User: The target is a pyridoxamine 5'-phosphate oxidase N-terminal domain-containing protein from Desulfuromonadia: MGSNVNGKISQEIIEYIGGTLWAELATVREDGSPVVRTIGAFALDNGGSSIYFATLPNADKTRQIEANNRVSFFFQHEGQQLHEFRNAEVIGSAAKIDADDKLERAVRSIAERSPFVREHIEKNGVGTFGFYEVTASEIKFLDYRKGIGPEAIETVIL

The starting design is an 86-residue minibinder: SEENAESIAELLISWTEIFIDRLKTKDPREKERYRRTLERIKNESDSPEEKIRYLYQFFQEIAERLSPEDRDLAEEFLRFVKADQD

Backbone model:
């Protein structure tokens, strides 16, 4: 059984998620099926309890989120040695960002991490993407440096 | 849907323009050929689906001939092209 940590996301978890190049986002289809795709354009905010991501405005995931906002966002670095293996699962809800201040913050945060997104927005405008916020309710952080078994998992309830 | 294909084609065109501009090759005639090919795809394709197909073929042809200096750029481009495809 791993540790439970209420209310605060450690700097290590923040840095691990922020250092992930490509993440996997799970959404739920109308028929209840979970579906997953890769997200390359994302950024953390609010001490790690918010994750912004950019997507095409009419993608399947946008309709799925509108119908069922429950999501899981999974972060795993490539090329990890087994004895130092880590990953992070962020469980929460997703919503489209409509407020101007939050949108500006999300756009800036993602553009800082994503060169193709930055250049695309500069040339074609922010409106060519939809921007979403995942608000975390639970984070599970696996860290094999802490051992094998339940002690390797840190759970943060938010 | 046809609106999704239109948006995907426009995004791929934008990313291909950025990719060509950032190529480190010192042969400006090669870059000019790539830009002309992209312009042909933009203007002469009959549908967004056709544009998408031609853009993927075009990237594969470029990728087969890339110098080592551009390999990291090509890998980053490919991962973005493959992401967000639902």
């Amino acid at each position: 059984m791993g540790s439970n940590v209420n209310g605060k996301i450690s700097q290590e978890i923040i840095e691990y998620i922020g250092g992930t190049l490509w993440a996997e986002l799970a959404t739920v289809r109308e028929d209840g099926s979970p579906v997953v795709r890769t997200i390359g354009a994302f950024a953390l905010d609010n001490g790690g309890s918010s994750i912004y991501f950019a997507t095409l405005p009419n993608a399947d995931k946008t309709r799925q989120i509108e119908a069922n906002n429950r999501v899981s966002f999974f972060f795993q670095h490539e090329g990890q040695q087994l004895h130092e293996f880590r990953n992070a699962e962020v469980i929460g809800s997703a919503a489209k960002i409509d407020a101007d201040d939050k949108l500006e913050r999300a756009v800036r945060s993602i553009a800082e991490r994503s060169p193709f997104v930055r250049e695309h927005i500069e040339k074609n405008g922010v409106g060519t993407f939809g921007f979403y916020e995942v608000t975390a309710s639970e984070i599970k952080f696996l860290d094999y440096r802490k051992g094998i078994g339940p002690e390797a998992i840190e759970t943060v309830i938010l | 849907s046809e609106e999704n294909a239109e948006s995907i084609a426009e995004l791929l065109i934008s990313w291909t323009e950025i990719f060509i501009d950032r190529l480190k090759t010192k042969d400006p005639r090669e870059k000019e050929r790539y830009r002309r090919t992209l312009e042909r795809i933009k203007n002469e394709s009959d549908s967004p689906e056709e544009k998408i197909r031609y853009l993927y073929q075009f990237f594969q042809e470029i990728a087969e001939r890339l110098s080592p200096e551009d390999r990291d750029l090509a890998e980053e481009f490919l991962r973005f092209v493959k992401a967000d495809q639902d």

How does it sit?

Model: All structures and outcomes here are computed predictions, untested by experiment. The binder uses helices 1 and 4. Its W15, I18, F19, L73, E76, F77 and F80 gather around the target's F116. On helix 1, D21 and R22 form salt bridges with the target's K123 and E119. Near the end of helix 4, D84 meets the target's T38, T55 and K61.

User: Taking this design as the parent, how does N4H+S7D rank?

Model: Above it in predicted binding, so this variant becomes the parent. Early in helix 1, N4 only grazes the target's N58 and A59, and S7 its L56. Now H4 packs against all three, while D7 rests on L56 and hydrogen-bonds to N58. Larger side chains seem to reach this loop better, though neither substitution can be credited alone.

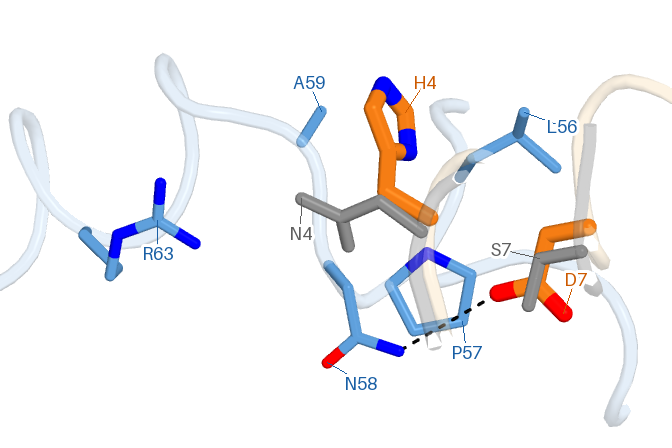
N4H+S7D beside the target's L56, N58 and A59, with old side chains gray, new ones orange and target residues blue. Each close-up shows one of several predicted models, with close polar atoms joined by dashes; some don't hold up in repeat predictions, and the text doesn't count them.

User: Would R79W hold the target more firmly?

Model: No, less firmly in the prediction, so the parent stays. On helix 4, both arginine and tryptophan pack against the target's W22. The ring finds no new partner, and the site may prefer a flexible, charged side chain.

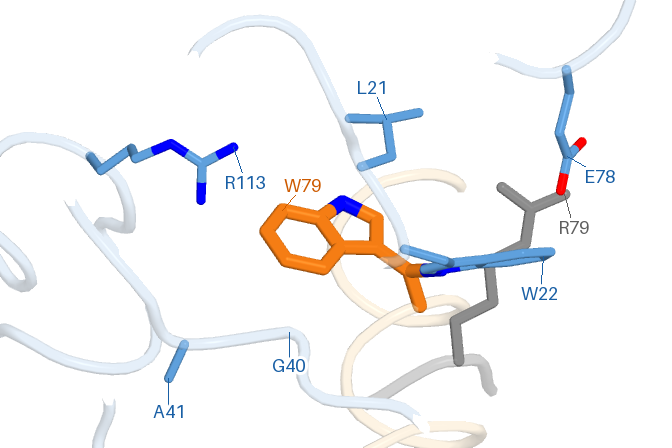
R79W near the target's L21 and W22.

User: Is S14Q worse than the parent?

Model: No, it is predicted to bind better and is carried forward. On helix 1, serine hydrogen-bonds to the target's H120, whereas glutamine only brushes H120 and N124. These contacts do not explain the gain, though glutamine generally suits a helix better.

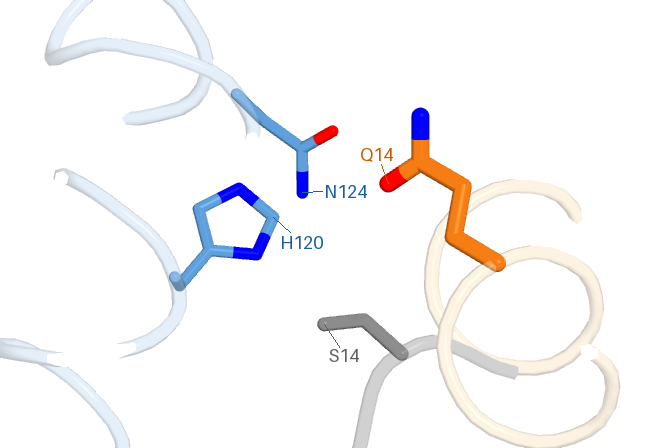
S14Q with the target's H120 and N124.

User: Where does D84I rank?

Model: Below the parent in predicted binding. Aspartate hydrogen-bonds to the target's T55 and the backbone of L56, and forms a salt bridge with K61. Isoleucine can make none of these bonds and hardly reaches L56, which probably accounts for the drop.

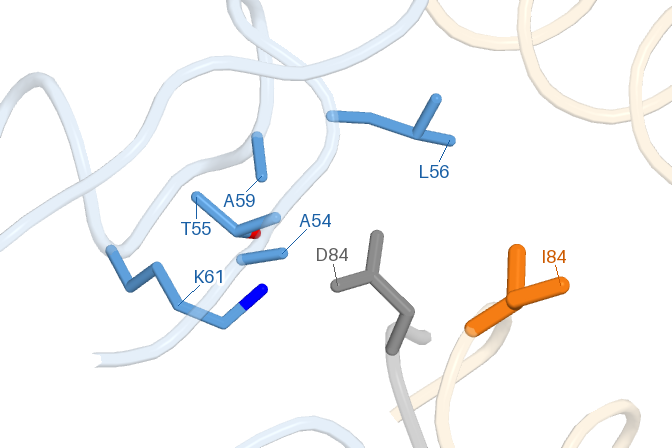
D84I with the target's T55, L56 and K61.

User: Would S1E tighten the hold?

Model: No, the predicted hold is far weaker. At the binder's N-terminus, serine just skims the target's N58 and R63. Glutamate might seem a match for that arginine, yet the variant has no reliable placement. So faint an original contact leaves the loss unexplained.

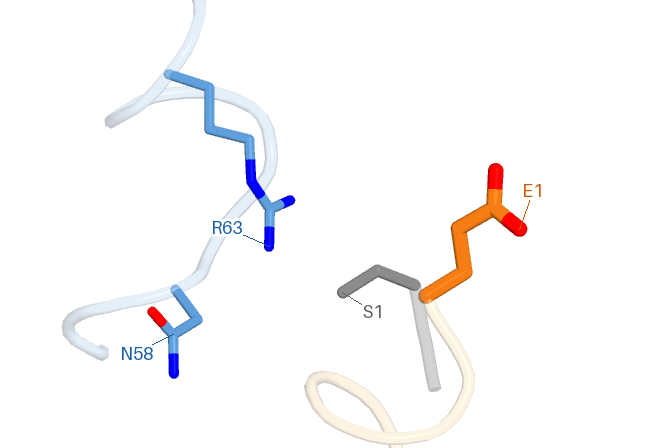
S1E near the target's N58 and R63.

User: Is W15Q a worse binder?

Model: Yes, far worse by prediction. The helix 1 tryptophan lies against the target's F116, E119 and H120, and hydrogen-bonds to H120. With glutamine, no convincing complex emerges. It can form hydrogen bonds but lacks the broad ring surface that this patch appears to need.

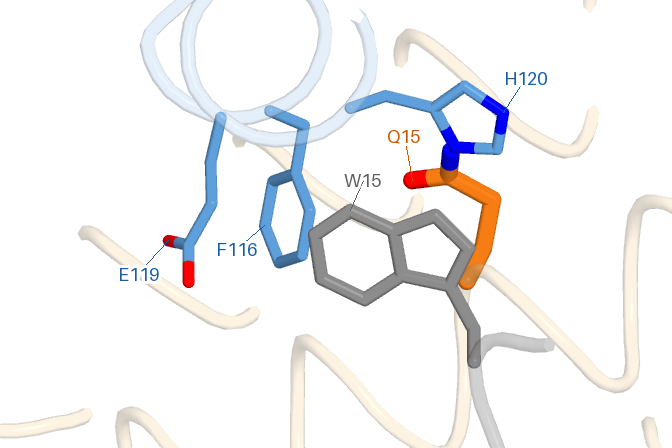
W15Q with the target's F116, E119 and H120.

User: How does R22N compare with the parent?

Model: Its predicted binding ranks far below. Arginine forms a salt bridge with the target's E119, despite the like charge of the target's K123 nearby. Asparagine is short and neutral, and the binder's position becomes uncertain, suggesting that arginine helps anchor helix 1.

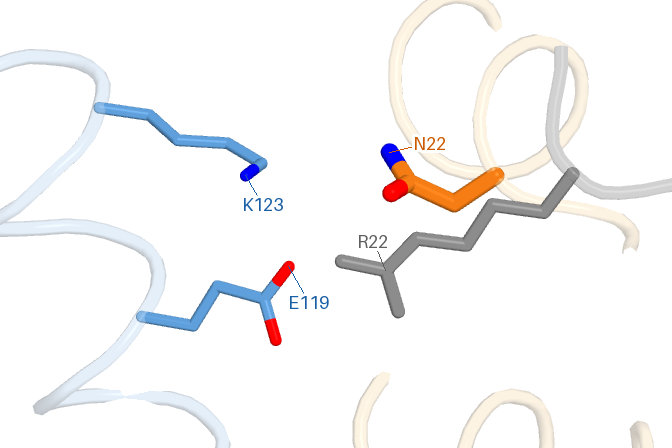
R22N laid onto the parent's pose, with the target's E119 and K123.

User: Would L11Q+W15L grip more firmly?

Model: No, far less firmly in the prediction, with no dependable binding arrangement. In the parent, L11 lightly touches the target's F116, H120 and T128, while W15 packs and hydrogen-bonds alongside. Losing tryptophan could be enough, given W15Q, but the two effects cannot be separated.

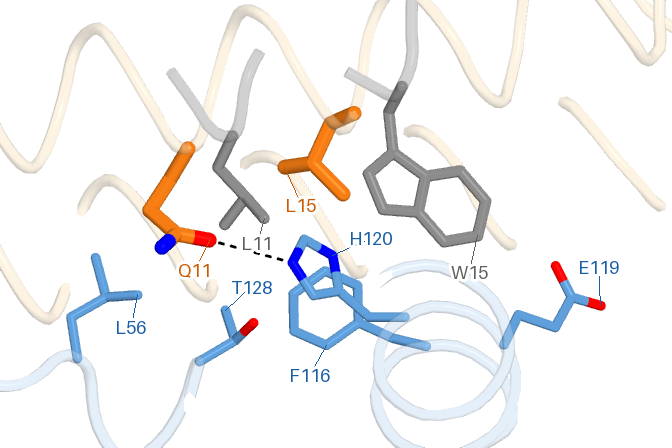
L11Q+W15L with the target's F116, E119, H120 and T128.

User: Does E3V bind worse?

Model: Yes, it is predicted to be far worse. Near the start of helix 1, glutamate rests against the target's N58; with valine, the binder cannot be placed confidently. Valine branches close to the backbone and may unsettle the helix, but the contacts offer no clear cause.

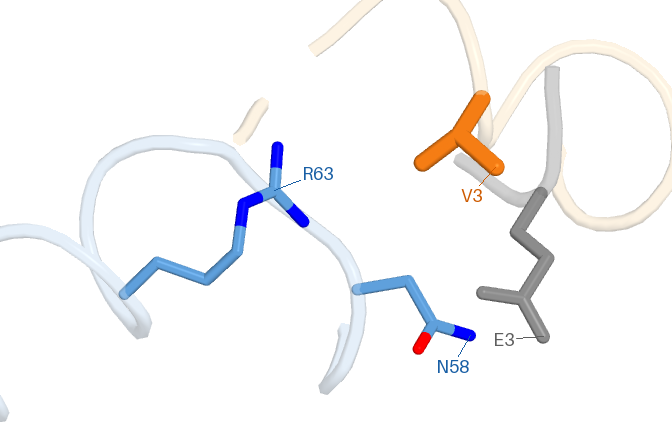
E3V laid onto the parent's pose, with the target's N58 and R63.

User: How should F80L be ranked?

Model: Below the parent for predicted binding. From helix 4, phenylalanine reaches the target's A41, F116 and F129, while leucine keeps only F116. The binder's D84 also loses its hydrogen bond to the target's T55. Leucine is hydrophobic too, but seems too small to fill the space.

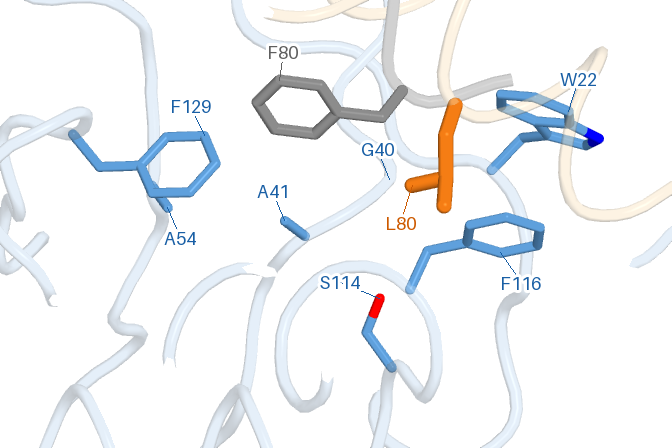
F80L with the target's A41, F116 and F129.

User: Would D84E hold on more firmly?

Model: Yes, far more firmly as predicted, making it the new parent. Glutamate keeps aspartate's hydrogen bonds to the target's T55 and L56 backbone, its packing on both, and its salt bridge with K61. Since the partners are unchanged, the extra methylene may let the carboxylate reach them with less strain.

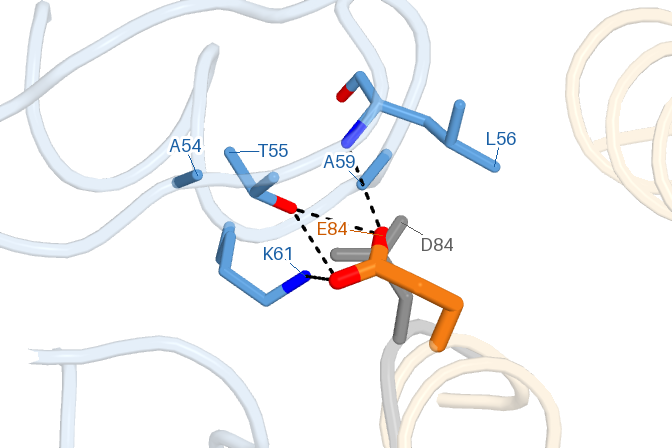
D84E with the target's T55, L56 and K61.

User: Is W15F worse than this parent?

Model: Yes, its predicted binding is worse. Phenylalanine still packs on the target's H120, but gives up tryptophan's hydrogen bond to it and the contacts with F116 and E119. An aromatic ring alone seems insufficient; tryptophan's size and ring NH may both matter.

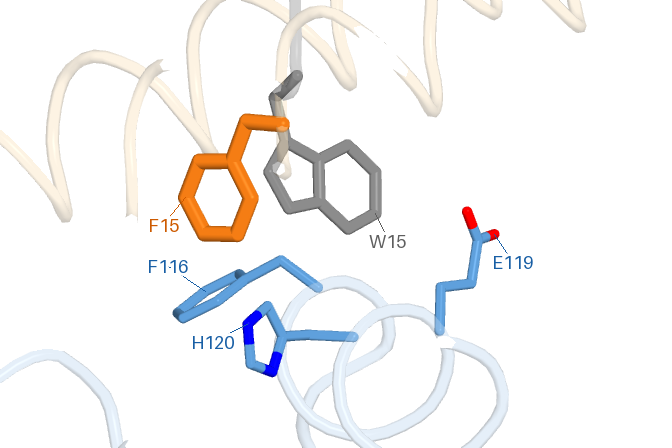
W15F with the target's F116, E119 and H120.

User: Where does E3A stand?

Model: About level in predicted binding, and the parent is kept. Alanine touches the target's N58, as glutamate does, so the charge looks dispensable. That fits valine's shape being the trouble in E3V, although that variant has a different parent.

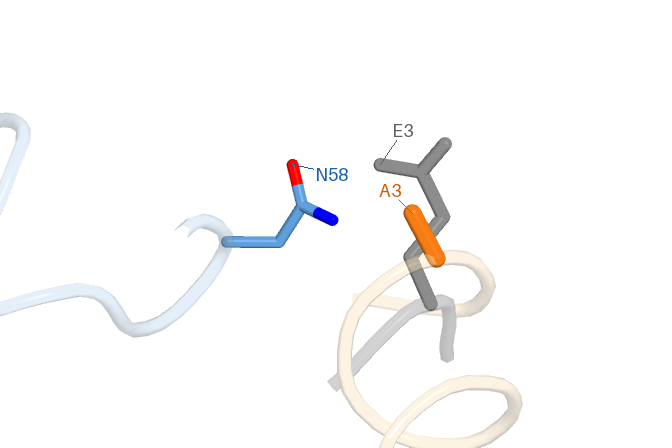
E3A beside the target's N58.

User: Would R22K give a firmer hold?

Model: No, a far weaker one is predicted. Lysine retains the salt bridge with the target's E119, but the binder's W15, I18 and L73 lose contact with the target's E119, K123 and P115, respectively. Other contacts form, apparently without compensating. Arginine's reach and flat guanidinium group may matter beyond its charge.

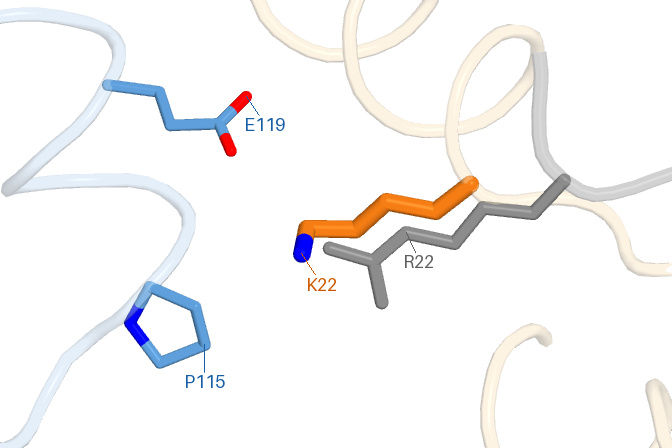
R22K with the target's P115 and E119, the parent binder laid onto the new pose.

User: Is A83F worse at binding?

Model: Yes, far worse in the prediction. Late in helix 4, alanine sits against the target's T38. Phenylalanine finds no stable contact, and the binder shifts, parting its L73 from the target's P115 and its E76 from a hydrogen bond with the target's S114. The ring probably lacks room against this strand.

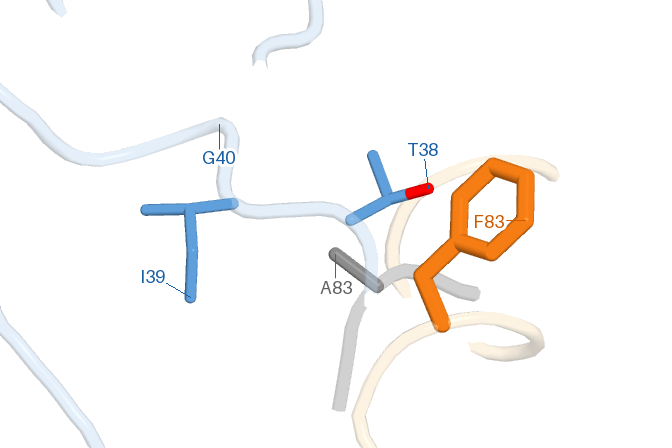
A83F with the target's T38, I39 and G40.

User: How does R79F rank?

Model: Far below the parent in predicted binding. Arginine packs on the target's L21 and W22; phenylalanine keeps W22 and trades L21 for T38. That swap hardly explains so large a drop, but together with R79W it suggests that an aromatic ring is a poor replacement for arginine here.

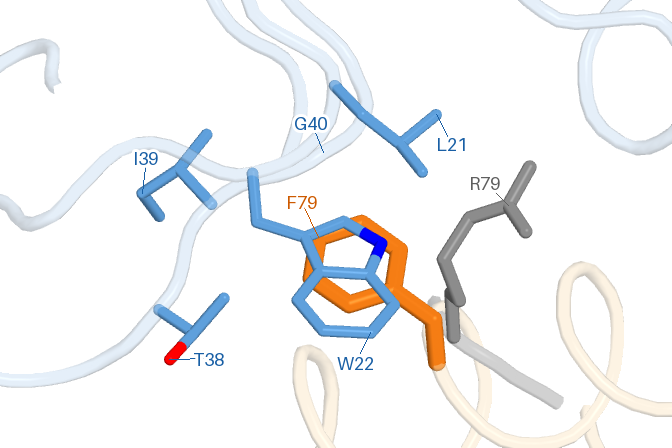
R79F with the target's L21, W22 and T38.

User: Would R29E+A83F hold more firmly?

Model: No, the predicted hold is far weaker. Position 29, on helix 2, has no lasting target contact with either side chain. F83 does touch the target's T38, as alanine does, but the binder again shifts and its L73 leaves the target's P115. A83F alone also fares badly, so it is the likelier cause, and R29E does not rescue it.

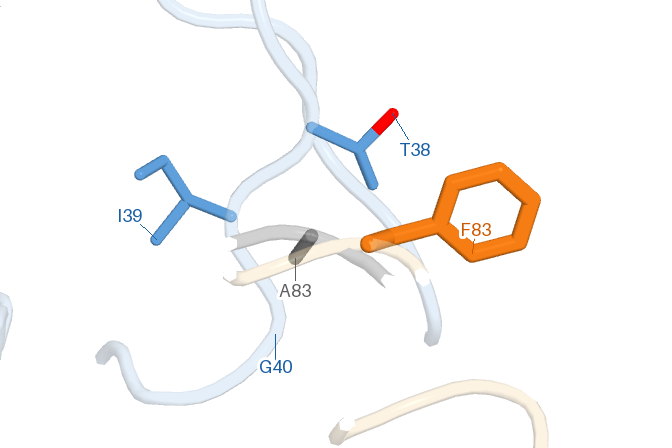
A83F in the R29E+A83F variant, with the target's T38, I39 and G40.

User: Which design is best overall?

Model: The one carrying N4H+S7D+S14Q+D84E, which has a confidently modelled interface and is predicted to bind far better than the start: SEEHAEDIAELLIQWTEIFIDRLKTKDPREKERYRRTLERIKNESDSPEEKIRYLYQFFQEIAERLSPEDRDLAEEFLRFVKAEQD

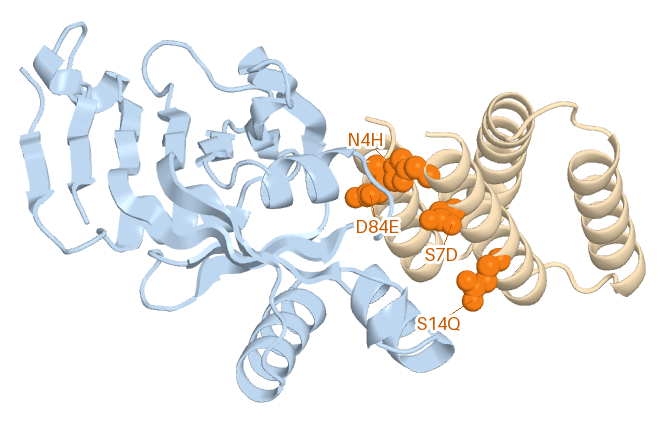
The final complex, with the target pale blue, the binder pale orange and side chains that differ from the start as orange spheres.

User: What does this target want from a binder?

Model: The predictions favor large aromatics around the target's F116: tryptophan at binder position 15, which also hydrogen-bonds to the target's H120, and phenylalanine at 80, flanked by the binder's L73 and F77. They favor arginine at 22 facing the target's E119, and an acid at 84, preferably glutamate, for the target's T55, L56 and K61.

At the edges, they favor H4 together with D7 against the target's L56–A59 loop, glutamine at 14 near its N124, arginine at 79 against its W22, and a small alanine at 83 against its T38. Position 3 accepts glutamate or alanine.

They argue against shrinking 15 or 80, asparagine or even lysine at 22, aromatics at 79 or 83, isoleucine at 84, valine at 3 and glutamate at 1.